Designing a minibinder against Rhizobium etli NrdI

How does a small protein grip a surface where oily and charged groups lie side by side? This site on NrdI from Rhizobium etli mixes aromatic and aliphatic side chains with arginines, lysines and acids. Burying nonpolar surface is generally favorable, whereas taking water away from a charge has a cost unless a new partner replaces it. All structures and binding effects described here are calculated, and none is measured.

The target sequence is: MGLIVYYSSRSENTHRFVARLGLRAARIPASGADAFHIREPFVLVVPTYSSGDGKGAVPKQVIRCLNDAENRKHIRGVIAAGNSNFGETYGLAGDVISRKCQVPYLYRFELMGTEEDVANVKHGMERFWTREQL

The starting binder, 71 residues long, is: EKRYSYKEVLEILREEVAKFPLKPGVLYQLYKPAFLSEENTFTEKELDKFLSILKKYRGSSSYSDFDDEDQ

A model of the two together, with the target as the first chain:
Amino acid sequence: MGLIVYYSSRSENTHRFVARLGLRAARIPASGADAFHIREPFVLVVPTYSSGDGKGAVPKQVIRCLNDAENRKHIRGVIAAGNSNFGETYGLAGDVISRKCQVPYLYRFELMGTEEDVANVKHGMERFWTREQL
Amino acid sequence: EKRYSYKEVLEILREEVAKFPLKPGVLYQLYKPAFLSEENTFTEKELDKFLSILKKYRGSSSYSDFDDEDQ
């Protein structure tokens, strides 16, 4: 089974979602002082930060992680957390990363996600990794 | 009847997505049905249905806020 890599802010909403999945996961550090190396295929779960023009939608910690070519070559997809109060920028980090890294935008959920979101992602990820091996 | 693997579908969609700017949220709508599907292969009709999503939403500007060299 593959790896979930994620970042979560002080709110811990994304962390709570990922914990509920019960899948193997690694958290991107908040500090840039620690090296963070990914050496296997992964799907990224990322919160969306708000901005008026879409700038800054992707957390800097995630940008730093993905700008390391040895990490970026392993990304296989992105799942984004958002806040529906942001309208069309809801989950925008997923759009940005999907285009930049050329990976599918697999799922989008609000805040810490519903039980349905957890079930959908858990089952979708199991199928996704099976399909990666085919 | 020709069937496409999930990998083949993703590659075709990736190539089509690269051709034009898209509205926020279009990529999610494009990829979600295949991600949630219980099928491991897809017919040409199903692939055409996924591609039709792009035709509805092409021509919108996209958002991008980082570069490979942006630190």
């Amino acid at each position: 089974m593959g790896l979930i890599v994620y970042y979560s802010s002080r709110s811990e909403n994304t962390h709570r979602f990922v914990a509920r999945l019960g899948l193997r996961a690694a958290r991107i550090p908040a500090s840039g002082a620690d090296a963070f190396h990914i050496r296997e295929p992964f799907v990224l779960v990322v919160p969306t930060y708000s901005s008026g023009d879409g700038k800054g939608a992707v957390p800097k910690q995630v940008i730093r992680c993905l700008n390391d070519a040895e990490n970026r070559k392993h990304i296989r997809g992105v799942i984004a957390a958002g806040n529906s109060n942001f309208g069309e920028t809801y989950g925008l980090a997923g759009d940005v990363i999907s285009r930049k890294c050329q990976v599918p935008y697999l799922y989008r959920f609000e805040l810490m996600g519903t039980e349905e979101d957890v079930a959908n992602v858990k089952h979708g990820m199991e199928r996704f990794w099976t399909r990666e091996q085919l | 009847e020709k069937r496409y693997s999930y990998k083949e579908v993703l590659e075709i969609l990736r190539e089509e997505v690269a051709k034009f700017p898209l509205k926020p949220g279009v990529l999610y709508q494009l990829y979600k049905p295949a991600f949630l599907s219980e099928e491991n292969t897809f017919t040409e009709k199903e692939l055409d249905k996924f591609l039709s999503i792009l035709k509805k939403y092409r021509g919108s500007s996209s958002y991008s806020d980082f570069d490979d060299e942006d630190q």

Each variant is made from and compared with the reference, the best design so far, which is initially the starting binder.

Does K23->M + Y31->R + F35->W compromise recognition of the target? Prediction: Yes, severely. In the reference, the binder's second helix sets Y31 against target P104 and Y105, and F35 among target L106, Y107, V121, G124, M125 and F128. Binder loop residue K23 has no lasting contact. The variant cannot be placed reliably. Added charge or bulk may disturb the packing, but no single substitution can be blamed.

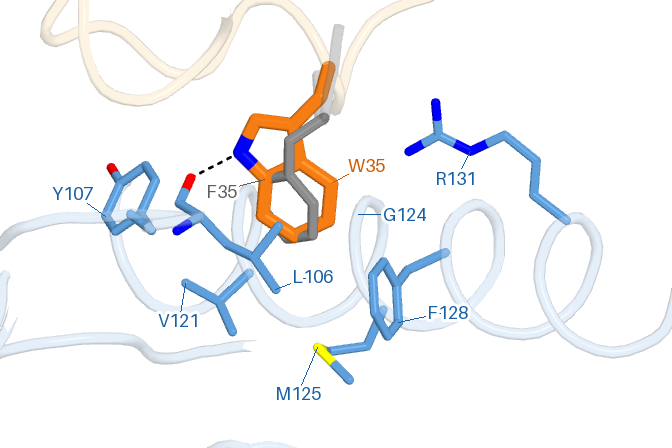
Binder F35->W with target residues including L106, Y107, M125 and F128, the old side chain in gray, the new in orange and the target's in blue. Dashes in these pictures mark polar contacts in a single prediction; the description keeps to bonds found in a majority of the models.

Gain, loss or no change from K7->T? Prediction: Loss. K7, in the binder's first helix, hydrogen bonds to the backbone of target E132 and L134 and rests against E132. Threonine only grazes target R131 and E132, probably because it lacks lysine's reach. The reference keeps K7.

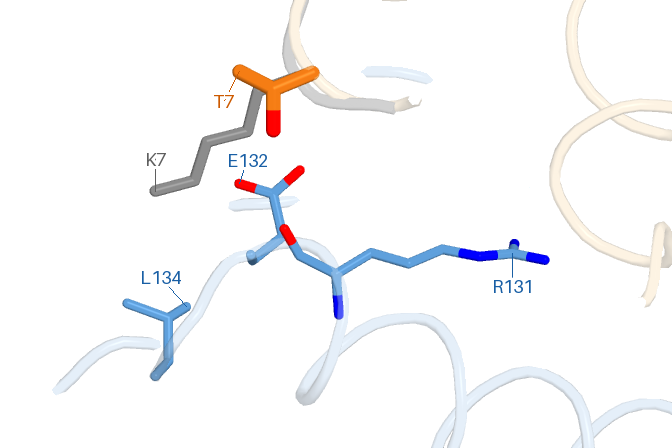
Binder K7->T with target R131, E132 and L134.

How would F66->W + D67->F + D70->A change the binder's engagement with the target? Prediction: It leaves engagement about unchanged. In this binder loop, F66 lies against target I63, V96 and K100, whereas tryptophan retains only V96. Position 67 loses its backbone hydrogen bond to target N67, and A70 newly meets target I63. The first helix also trades some contacts. Gains and losses may cancel, and the reference stands.

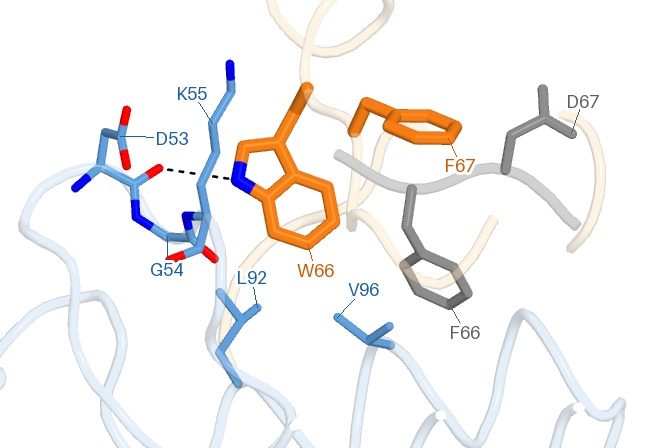
Binder F66->W + D67->F with target D53, G54, K55, L92 and V96, the old binder superposed on the new pose.

Would Y31->I make the binder better? Prediction: Probably not; it looks far worse. No dependable binding arrangement emerges. Isoleucine is hydrophobic, but its short, branched shape presumably cannot replace the flat ring lying against target P104 and Y105.

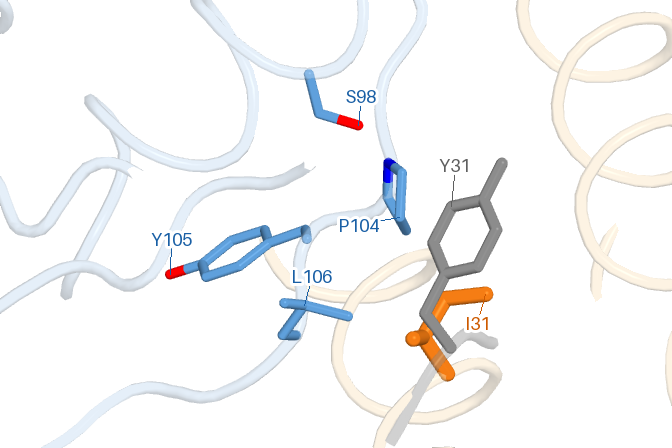
Binder Y31->I with target S98, P104, Y105 and L106.

Will the target be bound less tightly after Y31->T? Prediction: Yes, much less tightly. Threonine still touches target P104 and hydrogen bonds to the backbone of target Y105. Elsewhere, however, binder K7, L27 and F35 lose contact with target L134, R99 and F128, respectively. A new hydrogen bond apparently cannot repay the loss of the ring, so Y31 stays.

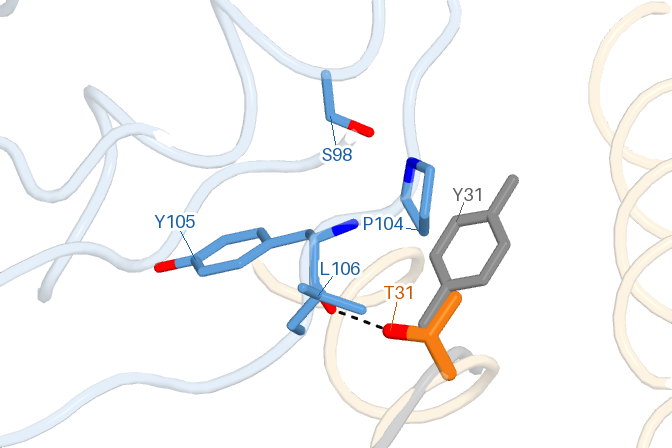
Binder Y31->T with target S98, P104, Y105 and L106.

Does K7->E compromise recognition of the target? Prediction: Yes, recognition is compromised. Glutamate cannot donate lysine's hydrogen bonds to the backbone of target E132 and L134, and it merely brushes target R131 and E132. Since neutral threonine also does worse, the missing bonds are a simpler explanation than charge reversal alone.

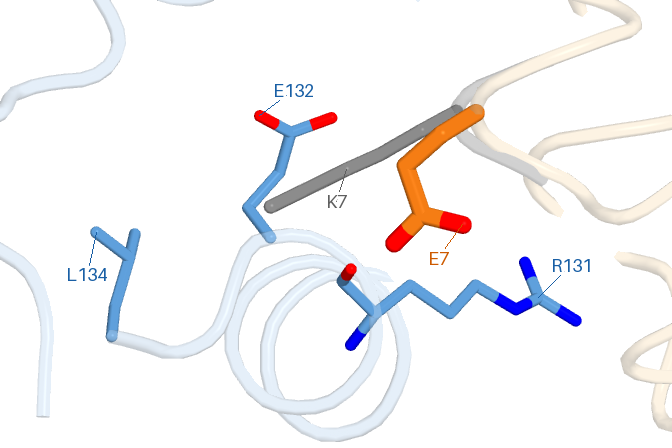
Binder K7->E with target R131, E132 and L134.

Gain, loss or no change from Y6->F + E15->K + F66->L? Prediction: Essentially no change. In the binder's first helix, F6 meets target F128 and R131 as tyrosine does, suggesting that the hydroxyl is dispensable, and position 15 has no stable contact with either charge. Binder L66 keeps target V96 but gives up I63 and K100. The variant is set aside.

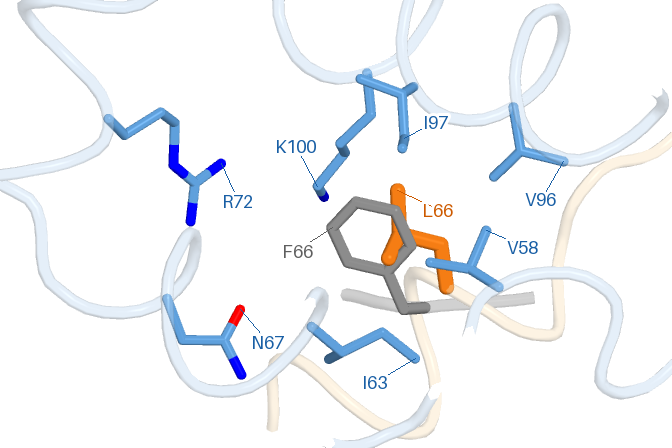
Binder F66->L with target residues including I63, V96, I97 and K100.

How would F35->N change the binder's engagement with the target? Prediction: It greatly weakens engagement. Phenylalanine fills a largely nonpolar area between the target's L106 and Y107 and the helix bearing V121, M125 and F128. Small, polar asparagine probably leaves that space poorly filled, and the binder finds no convincing placement.

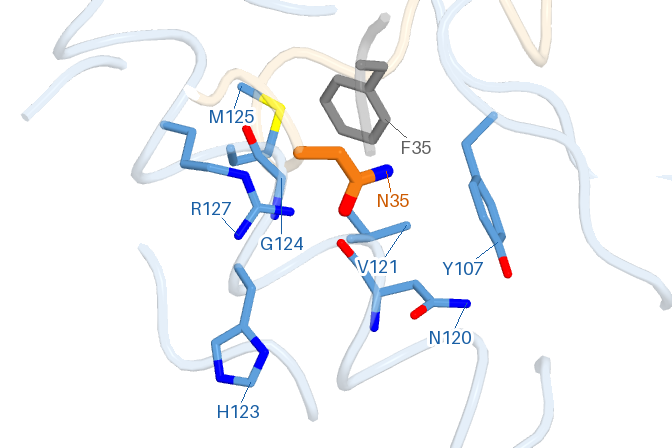
Binder F35->N, overlaid on the earlier design's pose, with target residues including Y107, V121, G124 and M125.

Would Y6->F + L27->R make the binder better? Prediction: Probably, yes. Binder F6 retains target F128 and R131. In the second helix, R27 lies along target R99 and Y105 as leucine does, though it brings a positive charge near R99. Binder F20, Y63 and F66 lose contacts with target R99, L92 and I63, respectively. The contacts do not explain the gain, and neither substitution is tested alone. Both enter the new reference.

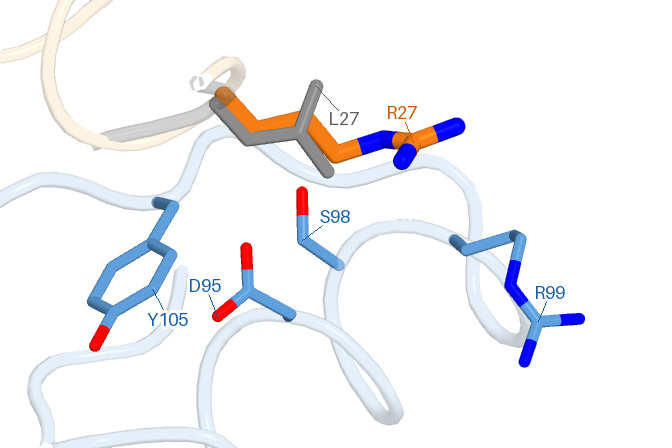
Binder L27->R with target D95, S98, R99 and Y105.

Will the target be bound less tightly after R58->A? Prediction: No, about equally tightly. Neither side chain at this binder loop position holds on to the target. A hydrogen bond from binder N40 to target R131 disappears at no evident cost. The reference keeps R58.

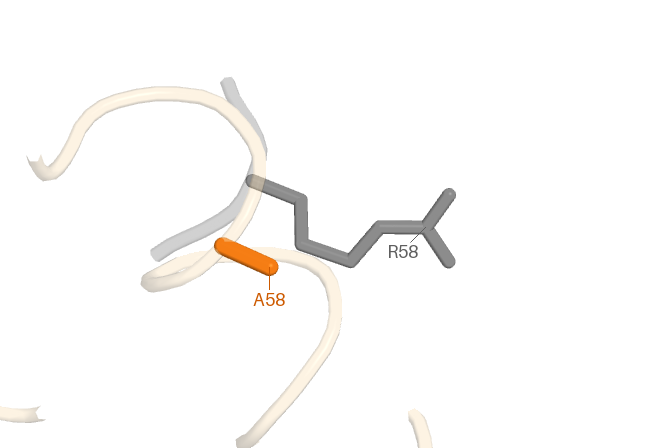
Binder R58->A, with no target residue near enough to draw.

Does R27->W + F35->N compromise recognition of the target? Prediction: Yes, badly. The binder replaces the arginine beside target R99 and Y105 along with the ring beside target V121, M125 and F128, and its position becomes uncertain. F35->N is very damaging alone and could account for the result, so little can be learned about W27.

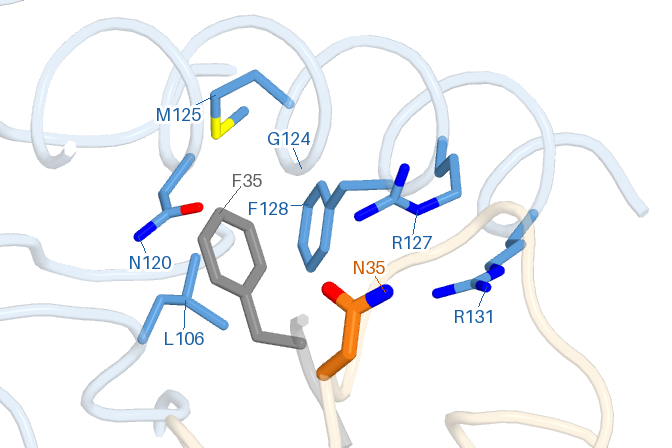
Binder F35->N, overlaid on the earlier design's pose, with target residues including L106, G124, M125 and F128.

Gain, loss or no change from E38->D? Prediction: No real change. Binder loop residue E38 only skims target R127 and R131. Aspartate forms a salt bridge with R127 and a hydrogen bond to target H123, while R131 swaps binder N40 for the backbone of binder F35. Such polar bonds may only repay the cost of displacing water. E38 stays.

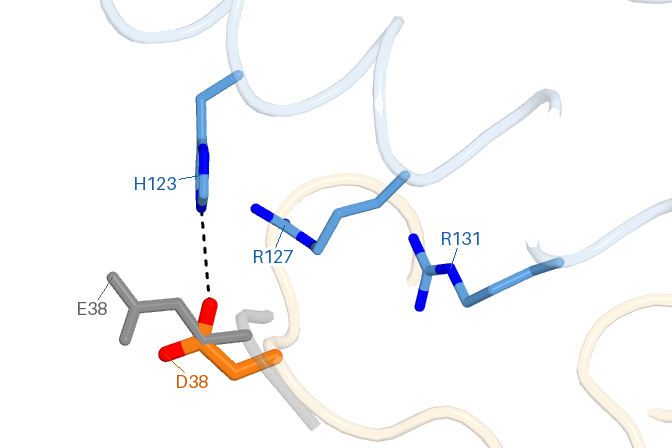
Binder E38->D with target H123, R127 and R131.

How would Y31->F + L36->N + N40->D change the binder's engagement with the target? Prediction: It weakens engagement sharply. Binder position 31 loses its hydroxyl beside target P104 and Y105. L36, which nestles against target Y107 and N120, turns polar, and N40, a hydrogen bond partner of target R131, turns acidic. No trustworthy complex results. With these changes combined, whether phenylalanine alone could serve at position 31 remains open.

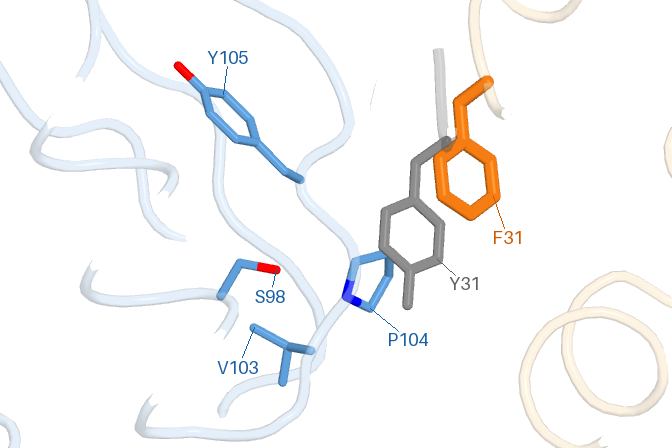
Binder Y31->F, overlaid on the earlier design's pose, with target S98, V103, P104 and Y105.

Would F6->E make the binder better? Prediction: Probably not; it looks much worse. Glutamate could in principle pair with target R131, yet the binder has no well-defined placement. Both tyrosine and phenylalanine cover target F128 and R131, which suggests that this spot needs a broad packing surface more than an opposite charge.

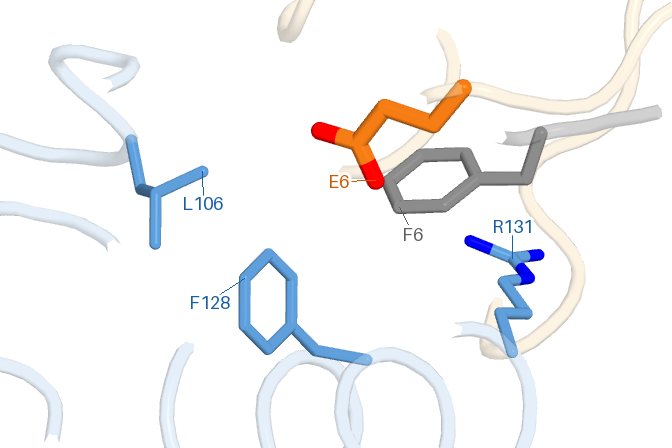
Binder F6->E, overlaid on the earlier design's pose, with target L106, F128 and R131.

Will the target be bound less tightly after Y28->A? Prediction: No, more tightly. Y28, in the binder's second helix, touches target Y105, Y107 and R108. Alanine keeps Y105 and R108, and binder N40 loses its bond to target R131. The smaller side chain may let the helix settle more comfortably against the target strand, though the contacts alone do not show this. A28 joins the reference.

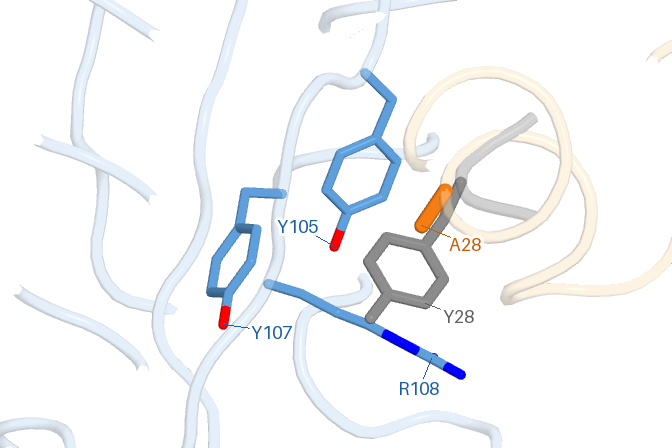
Binder Y28->A with target Y105, Y107 and R108.

Does A34->L + E39->A + S62->K compromise recognition of the target? Prediction: No, recognition improves. Position 34 in the binder's second helix still only grazes target R131, loop position 39 keeps its backbone hydrogen bond to R131, and loop position 62 still has no lasting partner. Binder Y63 gains contact with target E88, which may help, but the source of the improvement is unclear. All three substitutions are carried forward.

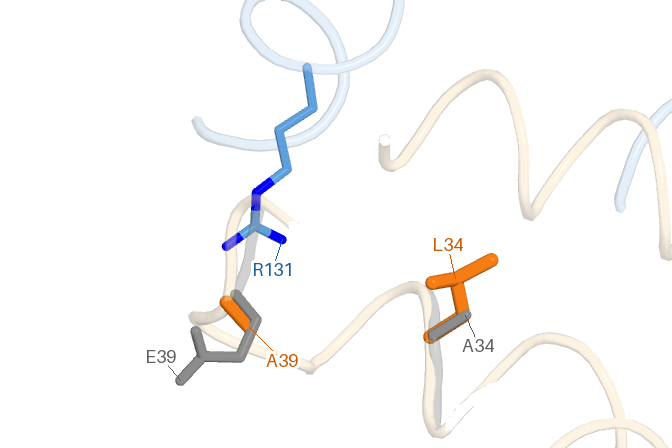
Binder A34->L + E39->A with target R131.

Gain, loss or no change from R14->I? Prediction: No appreciable change. R14, in the binder's first helix, leans on target Q102, and isoleucine touches both Q102 and P104. The charge seems unnecessary here, and the extra nonpolar contact brings no clear benefit. The reference retains R14.

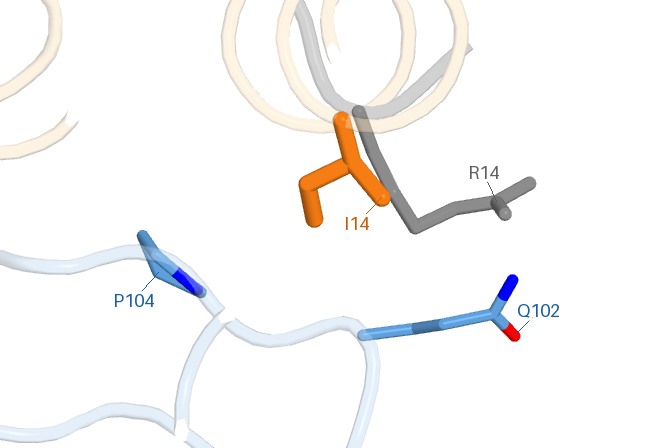
Binder R14->I with target Q102 and P104.

How would Q29->R change the binder's engagement with the target? Prediction: It leaves engagement much the same. Q29, in the binder's second helix, scarcely reaches target R108. Arginine puts a like charge near that residue, but water may screen the repulsion. The substitution is not kept.

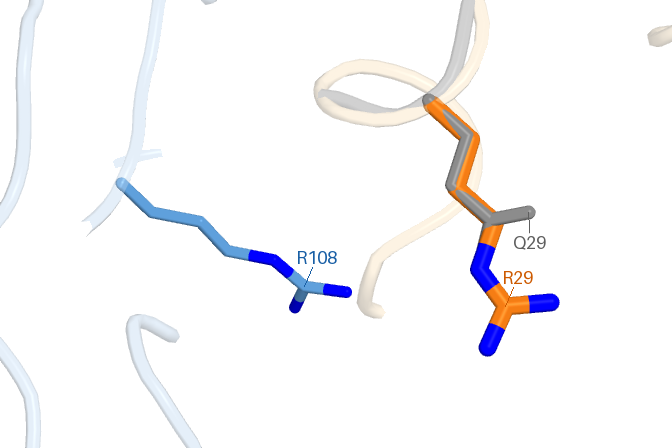
Binder Q29->R with target R108.

The best design overall carries Y6->F + L27->R + Y28->A + A34->L + E39->A + S62->K and is predicted to be far better than the start, with a confidently modelled interface.

Its sequence is: EKRYSFKEVLEILREEVAKFPLKPGVRAQLYKPLFLSEANTFTEKELDKFLSILKKYRGSSKYSDFDDEDQ

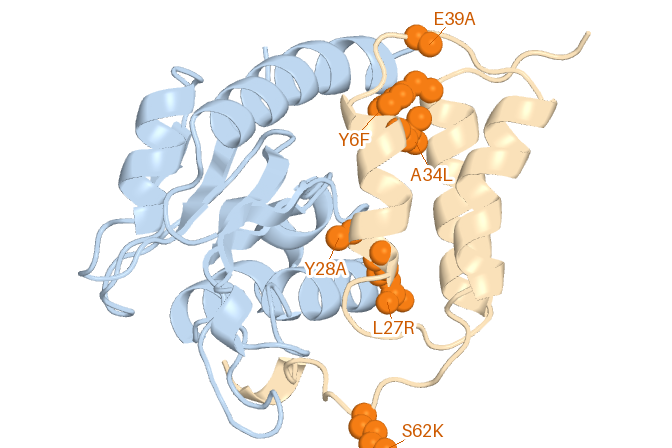
The whole final complex, with the target in pale blue, the binder in pale orange and side chains that differ from the start as orange spheres.

What does this target want from a binder? The predictions favor aromatic anchors at binder positions 6, 31 and 35: phenylalanine or tyrosine at 6 against target F128 and R131, tyrosine at 31 against target P104 and Y105, and phenylalanine at 35 in the nonpolar area around target L106, V121 and M125. They also favor lysine at binder position 7, reaching the target's chain end, and small alanine over tyrosine at 28. Binder R27, L34, A39 and K62 belong to favorable combinations, without individual credit.

Around these anchors, the final model has binder L36 against target Y107 and N120, and the backbone of binder positions 36, 37 and 39 bonded to target R127 or R131. Binder Y63 and F66 cover the region around target L92 and V96, while binder D65 forms a salt bridge with target R99, and binder D68 with target R72 and K100. Binder positions 14, 29, 38 and 58 tolerate the substitutions tried, as does 66 in combination with others.

The predictions argue against trading the anchor rings for small, branched or charged side chains, and against threonine or glutamate at position 7. They also caution against judging a substitution by one attractive contact: on this surface a new salt bridge can bring no computed gain, and a new hydrogen bond can accompany a large loss when an anchor ring is given up.